A minibinder for a SnoaL-like protein, substitution by substitution

The target is a SnoaL-like domain-containing protein from Rhodobacterales: MVQLIATQGVLMEGLVEIGRSFVQAMRERRGIASVDEMYAENAQSIEAVVPPVRQFRVTKGREAIKGKREDWLATHELQELDVDGPYVHPPNRFGVRFRAEVTQKATGERMTLREIAIYSVSEGKIVLEEFFMLPK

The starting binder has 66 residues: MKEELLKYVDYWIKKAKKKGKISDKMVYFLEIVKYAIENPTPDTSIENLLEFLFELVEELKKELEQ

Co-folded model of the target and the binder:
Amino acid sequence: MVQLIATQGVLMEGLVEIGRSFVQAMRERRGIASVDEMYAENAQSIEAVVPPVRQFRVTKGREAIKGKREDWLATHELQELDVDGPYVHPPNRFGVRFRAEVTQKATGERMTLREIAIYSVSEGKIVLEEFFMLPK
Amino acid sequence: MKEELLKYVDYWIKKAKKKGKISDKMVYFLEIVKYAIENPTPDTSIENLLEFLFELVEELKKELEQ
């Protein structure tokens, strides 16, 4: 009983620490580095909508996820980013709410993006990220 | 105040489940908000939590009005 309770407390604290580290990385604009540091090699990413440049919503693998973020930042400028979270949900997930002011570099078009993301954690690494876009 | 907020969230969870076409994600996000109300932490403020909830409810209202 006591050992099981202590083990559950350690797992919950690990989840909170991962969520806090992730949120801080996003606030500090370390989104690319966080993929190397925090994601499992076989992690997957699921977008809210099918991207125009891809046929599928799913990106498989840490390197592909990193490449996706690099490509996005090559074509967009992140003017502001508000990161709200982590919203920890045992046993292995946390949510983050994003608000971003973004400028598309090719056109100068400015937009506000609002997203909710859920991250699933296994063995101390993010194994799944899933996005839900809130239109505004 | 906490009990009333939880009743409000439960109402929307029930309504989202009844619609049948609202994604399982939306129900899951509402359950995340419910958990945060029940288990407050320094990482989330009541102001941010309410804003999160209202964003989810507004999205649900749009889908229900279609």

The site lies mainly on the target's strands, where Tyr87, Ile116, Ile118 and Phe132 offer greasy surface among charged residues such as Asp84, Arg97 and Glu130. The binder faces it with its second and third helices and their connecting loop. All structures and binding effects here are model predictions, not experimental findings. Substitutions are always in the binder, and the running best is initially the starting design.

Round 1 changes asparagine 48 to glycine and leucine 56 to phenylalanine, both in the third helix. Asn48 hydrogen-bonds to target Asp84 and Arg97, while Leu56 grazes target Ile116. The variant is predicted to bind about as strongly and is not kept. The binder shifts, Gly48 loses the Asp84 bond, and the new ring meets target Phe132 and Leu134, so gains may offset losses.

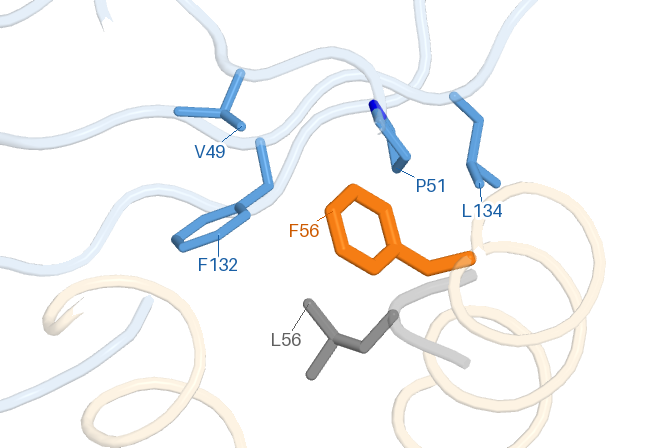
Leucine 56 to phenylalanine near target Phe132 and Leu134, with the old binder overlaid on the new pose (old side chain gray, new orange, target blue). Each close-up shows one of several predicted models, with close polar atoms joined by dashes; the description keeps to bonds found in a majority of the models.

Round 2 changes lysine 25 to histidine, glutamate 31 to serine and asparagine 48 to histidine. In the second helix, Lys25 touches target Glu130 and bonds to the Phe131 backbone, close to the like-charged Arg57, while Glu31 brushes target His89. The modelled variant is neither clearly stronger nor weaker, and is set aside. His25 moves to target Phe132, and His48 preserves asparagine's hydrogen bonds, which may help explain the tie.

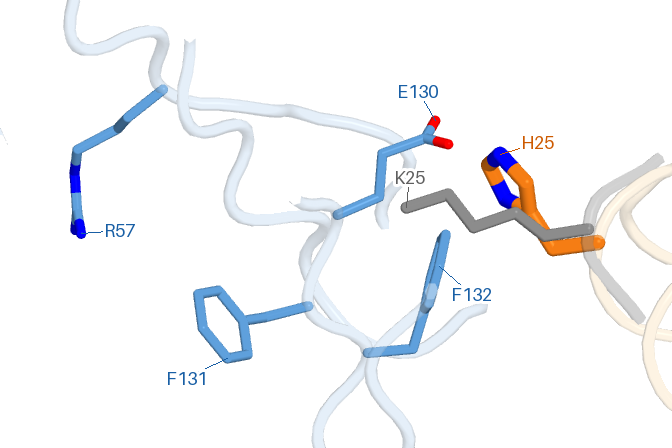
Lysine 25 to histidine, with target Arg57, Glu130, Phe131 and Phe132.

Round 3 changes glutamate 31 to proline and glutamate 51 to arginine. Glu51, in the third helix, forms a salt bridge with target Arg97. Next to the running best, the variant is predicted to bind far worse. Arg51 hardly reaches Arg97, and attraction has become potential repulsion. Proline, lacking a backbone NH, may also disrupt the second helix, so either substitution could be responsible.

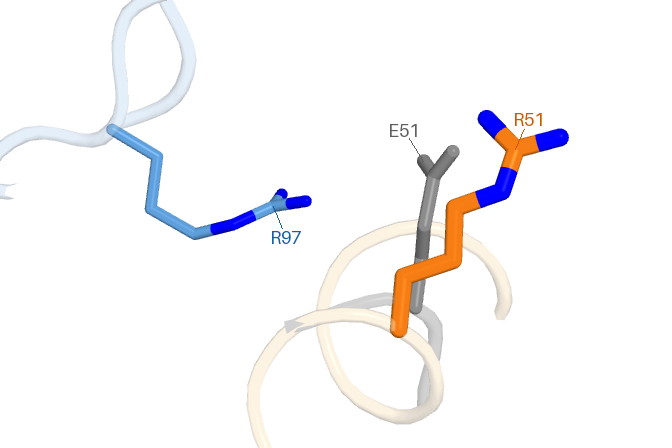
Glutamate 51 to arginine, with target Arg97.

Round 4 changes phenylalanine 52 to tyrosine and lysine 62 to alanine in the third helix. Phe52 nestles among target Tyr87, Arg97 and Ile116, while Lys62 skims target Pro135. Predicted affinity sinks below the running best. Tyr52 keeps the same neighbors, Ala62 has no steady contact, and binder Lys25 loses its partners. Burying the added hydroxyl may be costly, though the pair cannot be separated.

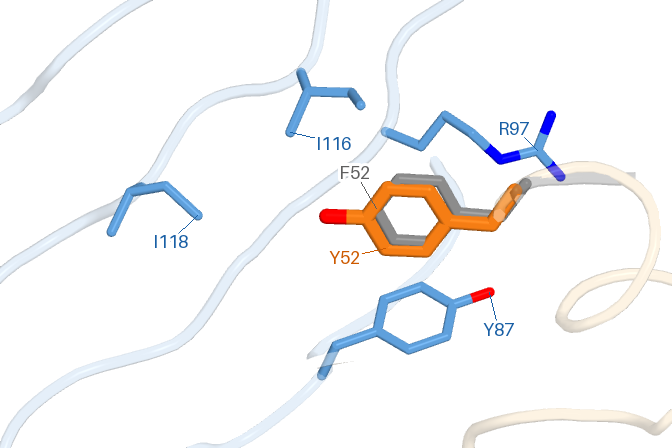
Phenylalanine 52 to tyrosine, with target Tyr87, Arg97, Ile116 and Ile118.

Round 5 changes glutamate 31 to serine and glutamate 55 to serine. Glu55, in the third helix, bridges to target Arg97 and Arg114 and touches Leu134. The computed effect is about neutral, so the running best stands. Ser55 gives up both salt bridges, suggesting they contribute little overall, perhaps because water competes for these charges.

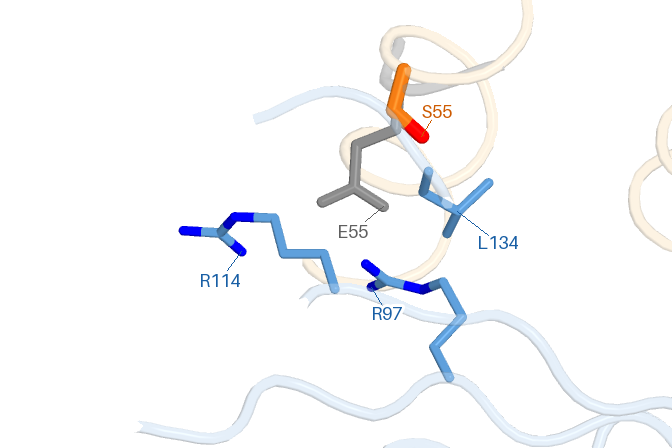
Glutamate 55 to serine, with target Arg97, Arg114 and Leu134.

Round 6 changes glutamate 31 to leucine and leucine 49 to methionine. Leu49, in the third helix, rests against target Tyr87. On this prediction binding would be little different, and neither substitution is kept. Met49 touches Tyr87 only lightly, while binder Tyr28 gains a hydrogen bond to target His89, possibly compensating.

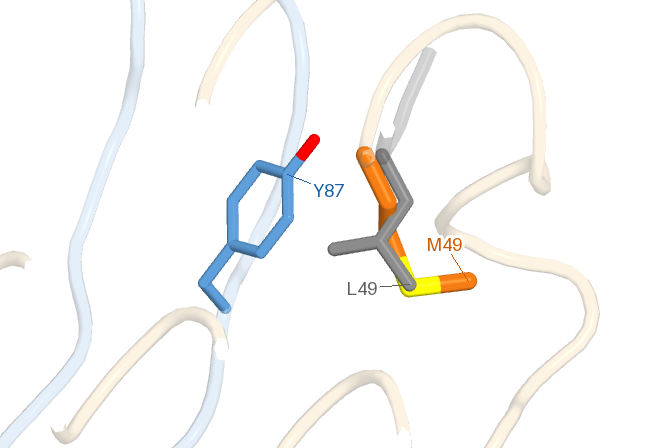
Leucine 49 to methionine, with target Tyr87.

Round 7 changes proline 42 to isoleucine and threonine 44 to tryptophan in the connecting loop. Pro42 grazes target Arg20, and Thr44 lies against target Tyr87. The variant is predicted to bind more strongly and becomes the running best. Both positions keep their partners. Tryptophan's broad ring may cover Tyr87 more fully, but removing proline could also let the loop settle differently.

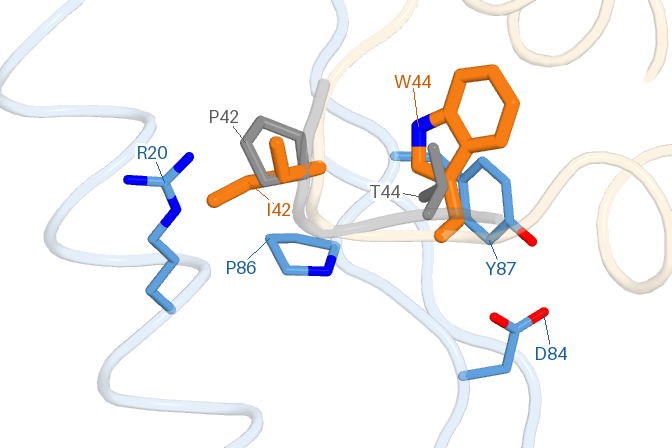
Threonine 44 to tryptophan and proline 42 to isoleucine, with target Arg20, Pro86 and Tyr87.

Round 8 changes lysine 25 to isoleucine, tyrosine 28 to arginine and tyrosine 35 to phenylalanine along the second helix. Lys25 bonds to the target's Phe131 backbone, Tyr28 bonds to target Arg93 and touches Ile118, and Tyr35 lies against target Val88, His89 and Pro90. This variant is the stronger predicted binder, and all three substitutions carry forward. Ile25 touches target Glu130, Arg28 forms a salt bridge with it despite nearby Arg93, and Phe35 additionally reaches target Met12. The new charge pair and the greasier ring are both plausible contributors.

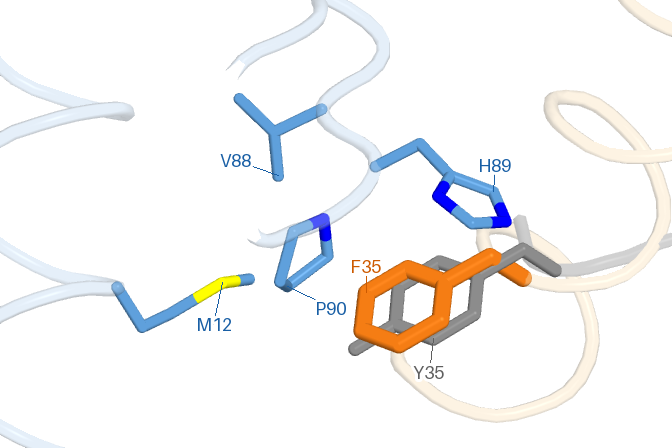
Tyrosine 35 to phenylalanine, with target Met12, Val88, His89 and Pro90.

Round 9 changes arginine 28 to tyrosine, phenylalanine 29 to isoleucine and isoleucine 32 to leucine. Beside the bridging Arg28, Phe29 covers target residues 116 to 118 and Phe132, while Ile32 meets target Tyr87, His89 and Ile118. The variant is expected to bind far worse than the running best. Tyr28 regains its Arg93 bond but forfeits the Glu130 bridge, Ile29 loses target Ala117, and Leu32 loses Ile118. The lost bridge and altered hydrophobic fit may both matter.

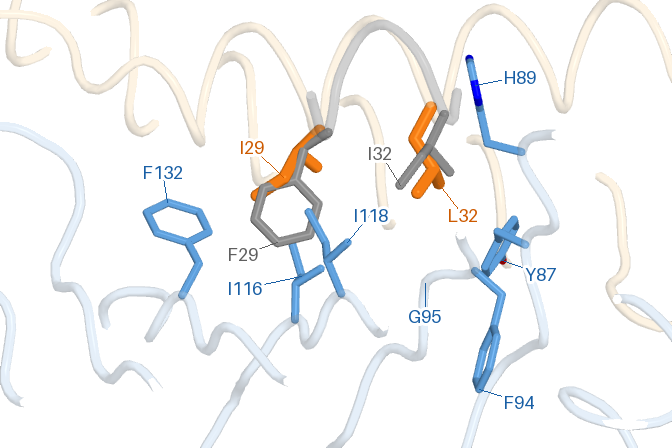
Isoleucine 32 to leucine and phenylalanine 29 to isoleucine, with target Tyr87, His89, Ile116, Ile118 and Phe132.

Round 10 changes leucine 6 to isoleucine, alanine 36 to asparagine and tryptophan 44 to valine. Leu6, in the first helix, has no steady target contact. Ala36, in the second, brushes target Tyr87, which Trp44 also contacts. Computed affinity stays about level, and the running best is unchanged. Val44 still meets Tyr87, while Asn36 leans on it and bonds to the target's Val88 backbone, perhaps making up for the smaller side chain at 44.

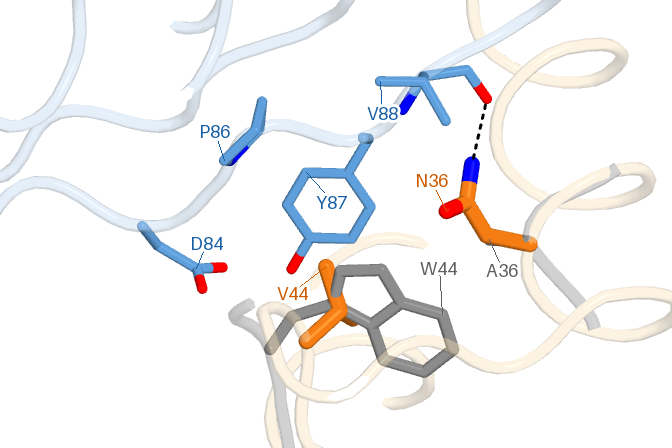
Tryptophan 44 to valine and alanine 36 to asparagine, with target Tyr87 and Val88.

Round 11 changes isoleucine 25 to tyrosine, arginine 28 to histidine and glutamate 55 to tyrosine. Ile25 and Arg28 engage target Glu130, and Glu55 pairs with target Arg97 and Arg114. The predicted effect is strongly unfavorable. Tyr25 adds target Phe56 and Tyr55 adds target Pro135, but the salt bridges from 28 and 55 vanish. Since serine was tolerated at 55, the missing Glu130 bridge or the added bulk seems the likelier cause.

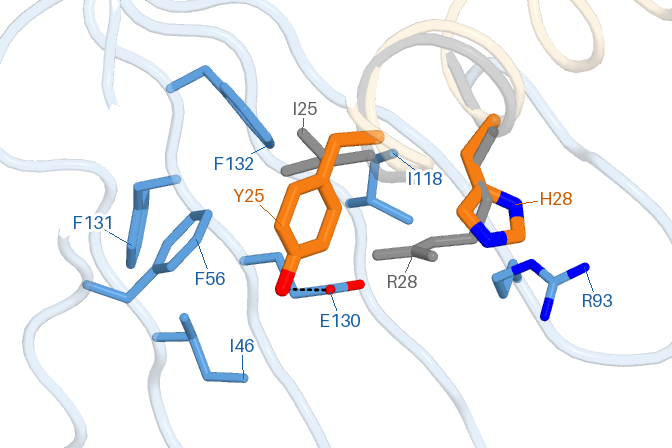
Isoleucine 25 to tyrosine and arginine 28 to histidine, with target Phe56, Arg93 and Glu130.

Round 12 changes asparagine 48 to lysine and leucine 49 to alanine. Asn48 bonds to target Asp84 and Arg97, and Leu49 contacts target Tyr87. On this prediction binding would be much weaker. Lys48 trades the Asp84 hydrogen bond for a salt bridge with target Asp82, and Ala49 scarcely reaches Tyr87. The bridge apparently cannot repay what is lost.

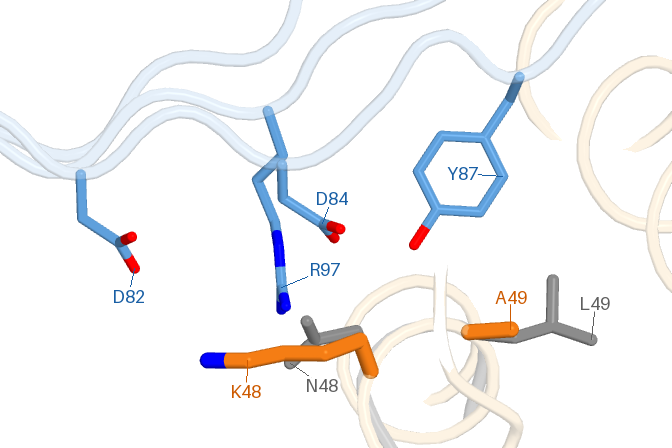
Asparagine 48 to lysine and leucine 49 to alanine, with target Asp82, Asp84, Tyr87 and Arg97.

Round 13 changes tryptophan 44 to valine and leucine 49 to alanine, both neighbors of target Tyr87. The variant is predicted to bind less strongly. Val44 keeps that contact, Ala49 almost loses it, and binder Asn48 releases its bond to target Asp84. Shrinking both side chains plausibly leaves Tyr87 poorly covered.

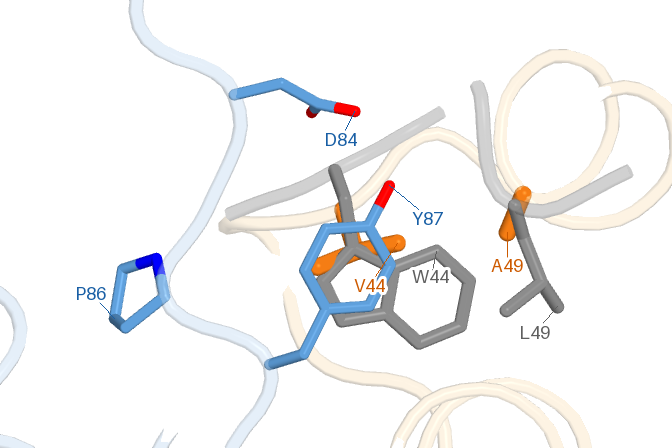
Tryptophan 44 to valine and leucine 49 to alanine, with target Asp84, Pro86 and Tyr87.

Round 14 changes asparagine 39 to histidine and asparagine 48 to lysine. Asn39, in the loop, has no steady target contact, whereas Asn48 bonds to target Asp84 and Arg97. The variant is the weaker predicted binder. His39 remains uninvolved, while Lys48 reaches target Asp82 but loses both hydrogen bonds, making lysine the likelier cause.

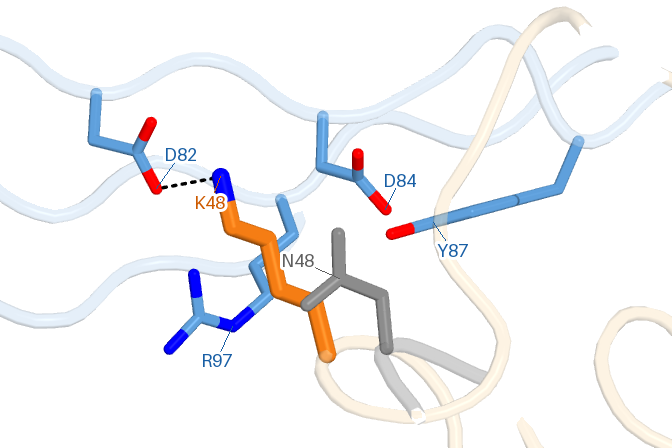
Asparagine 48 to lysine, with target Asp82, Asp84 and Arg97.

Round 15 changes tryptophan 44 to valine and asparagine 48 to lysine, at the contacts with target Tyr87 and Asp84. Next to the running best, the modelled variant binds worse. Val44 stays on Tyr87, and Lys48 again bridges to target Asp82, now close to the like-charged Arg97. Lysine's recurrence in weaker predictions suggests it suits this position poorly.

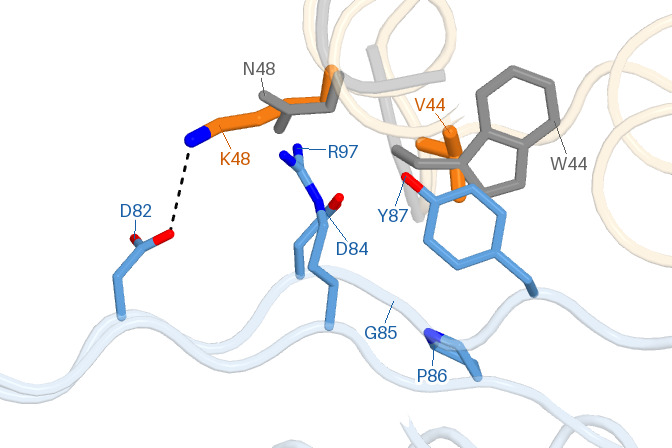
Asparagine 48 to lysine and tryptophan 44 to valine, with target Asp82, Asp84, Tyr87 and Arg97.

Round 16 changes aspartate 43 to glutamine, glutamate 55 to isoleucine and glutamate 59 to tyrosine. Asp43, in the loop, bridges to target Arg20, and Glu55 to target Arg97 and Arg114. Glu59, in the third helix, touches target Phe132, Leu134 and Pro135. Predicted affinity falls far below the running best. Those bridges disappear, and although Tyr59 reaches target Val49, Pro51 and Val53, binder Phe52 loses target Tyr87. Removing three negative charges may be too costly on this arginine-rich surface.

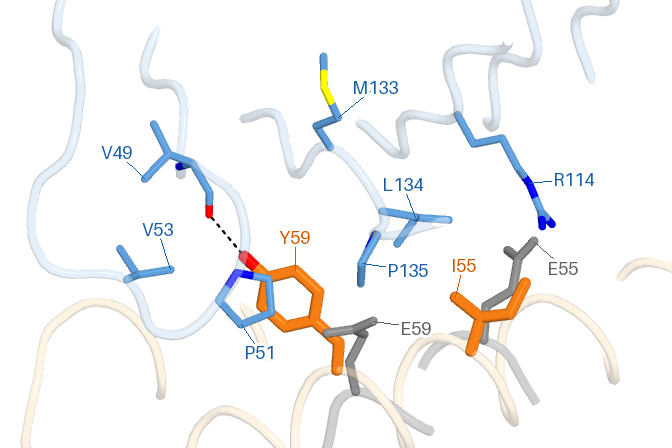
Glutamate 59 to tyrosine and glutamate 55 to isoleucine, with target Val49, Pro51, Val53, Arg114 and Leu134.

Round 17 changes phenylalanine 29 to alanine, asparagine 48 to arginine and glutamate 55 to aspartate. Phe29 covers the target's hydrophobic patch around Ile118, Asn48 bonds to target Asp84, and Glu55 pairs with target Arg97 and Arg114. The computed effect is roughly neutral, and the running best stays. Asp55 retains both bridges, and Arg48 reaches target Asp82 much as lysine does, so charge alone cannot explain lysine's results. Ala29 gives up most of its contacts, and the structure does not explain why that is tolerated.

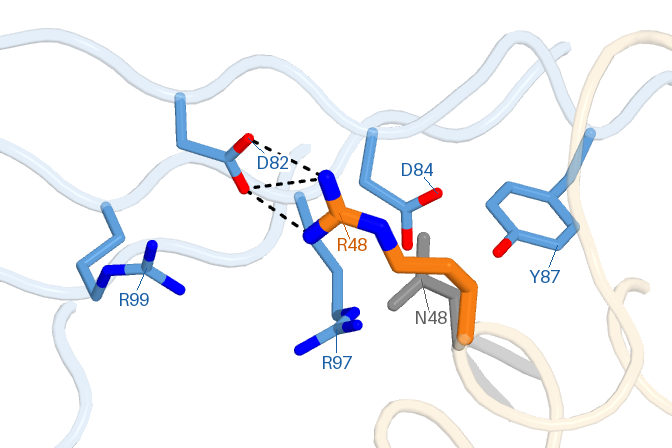
Asparagine 48 to arginine, with target Asp82, Asp84 and Arg97.

The best design overall comes from round 8 and carries Ile25, Arg28, Phe35, Ile42 and Trp44. It is predicted to bind far better than the start, with a confidently modelled interface.

Its sequence is: MKEELLKYVDYWIKKAKKKGKISDIMVRFLEIVKFAIENPTIDWSIENLLEFLFELVEELKKELEQ

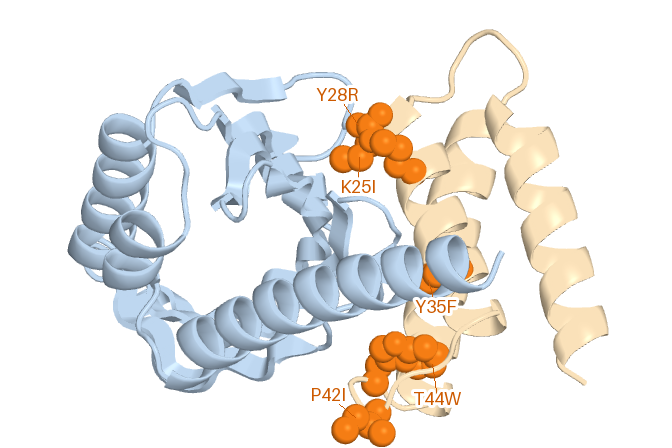
The final complex, with the target pale blue, the binder pale orange and side chains differing from the start as orange spheres.

The predictions favor hydrophobic cover for the target's strands, with binder Ile32, Trp44, Leu49 and Phe52 around target Tyr87, and binder Phe35 toward target Met12 and Pro90. Binder Phe29 covers target Ile116, Ile118 and Phe132, though one variant manages without it. Around this core, they favor binder Ile25 and Arg28 at target Glu130, a hydrogen-bonding residue such as asparagine at 48 facing target Asp84, and acids at 43 and 51 facing target Arg20 and Arg97. Position 55 tolerates an acid or serine.

They disfavor variants that replace Arg28, remove several acids at once, or carry proline at 31, lysine at 48, alanine at 49, arginine at 51, tyrosine at 52 or a bulky hydrophobic residue at 55. Because every round combines substitutions, these preferences are inferences, best supported where they recur.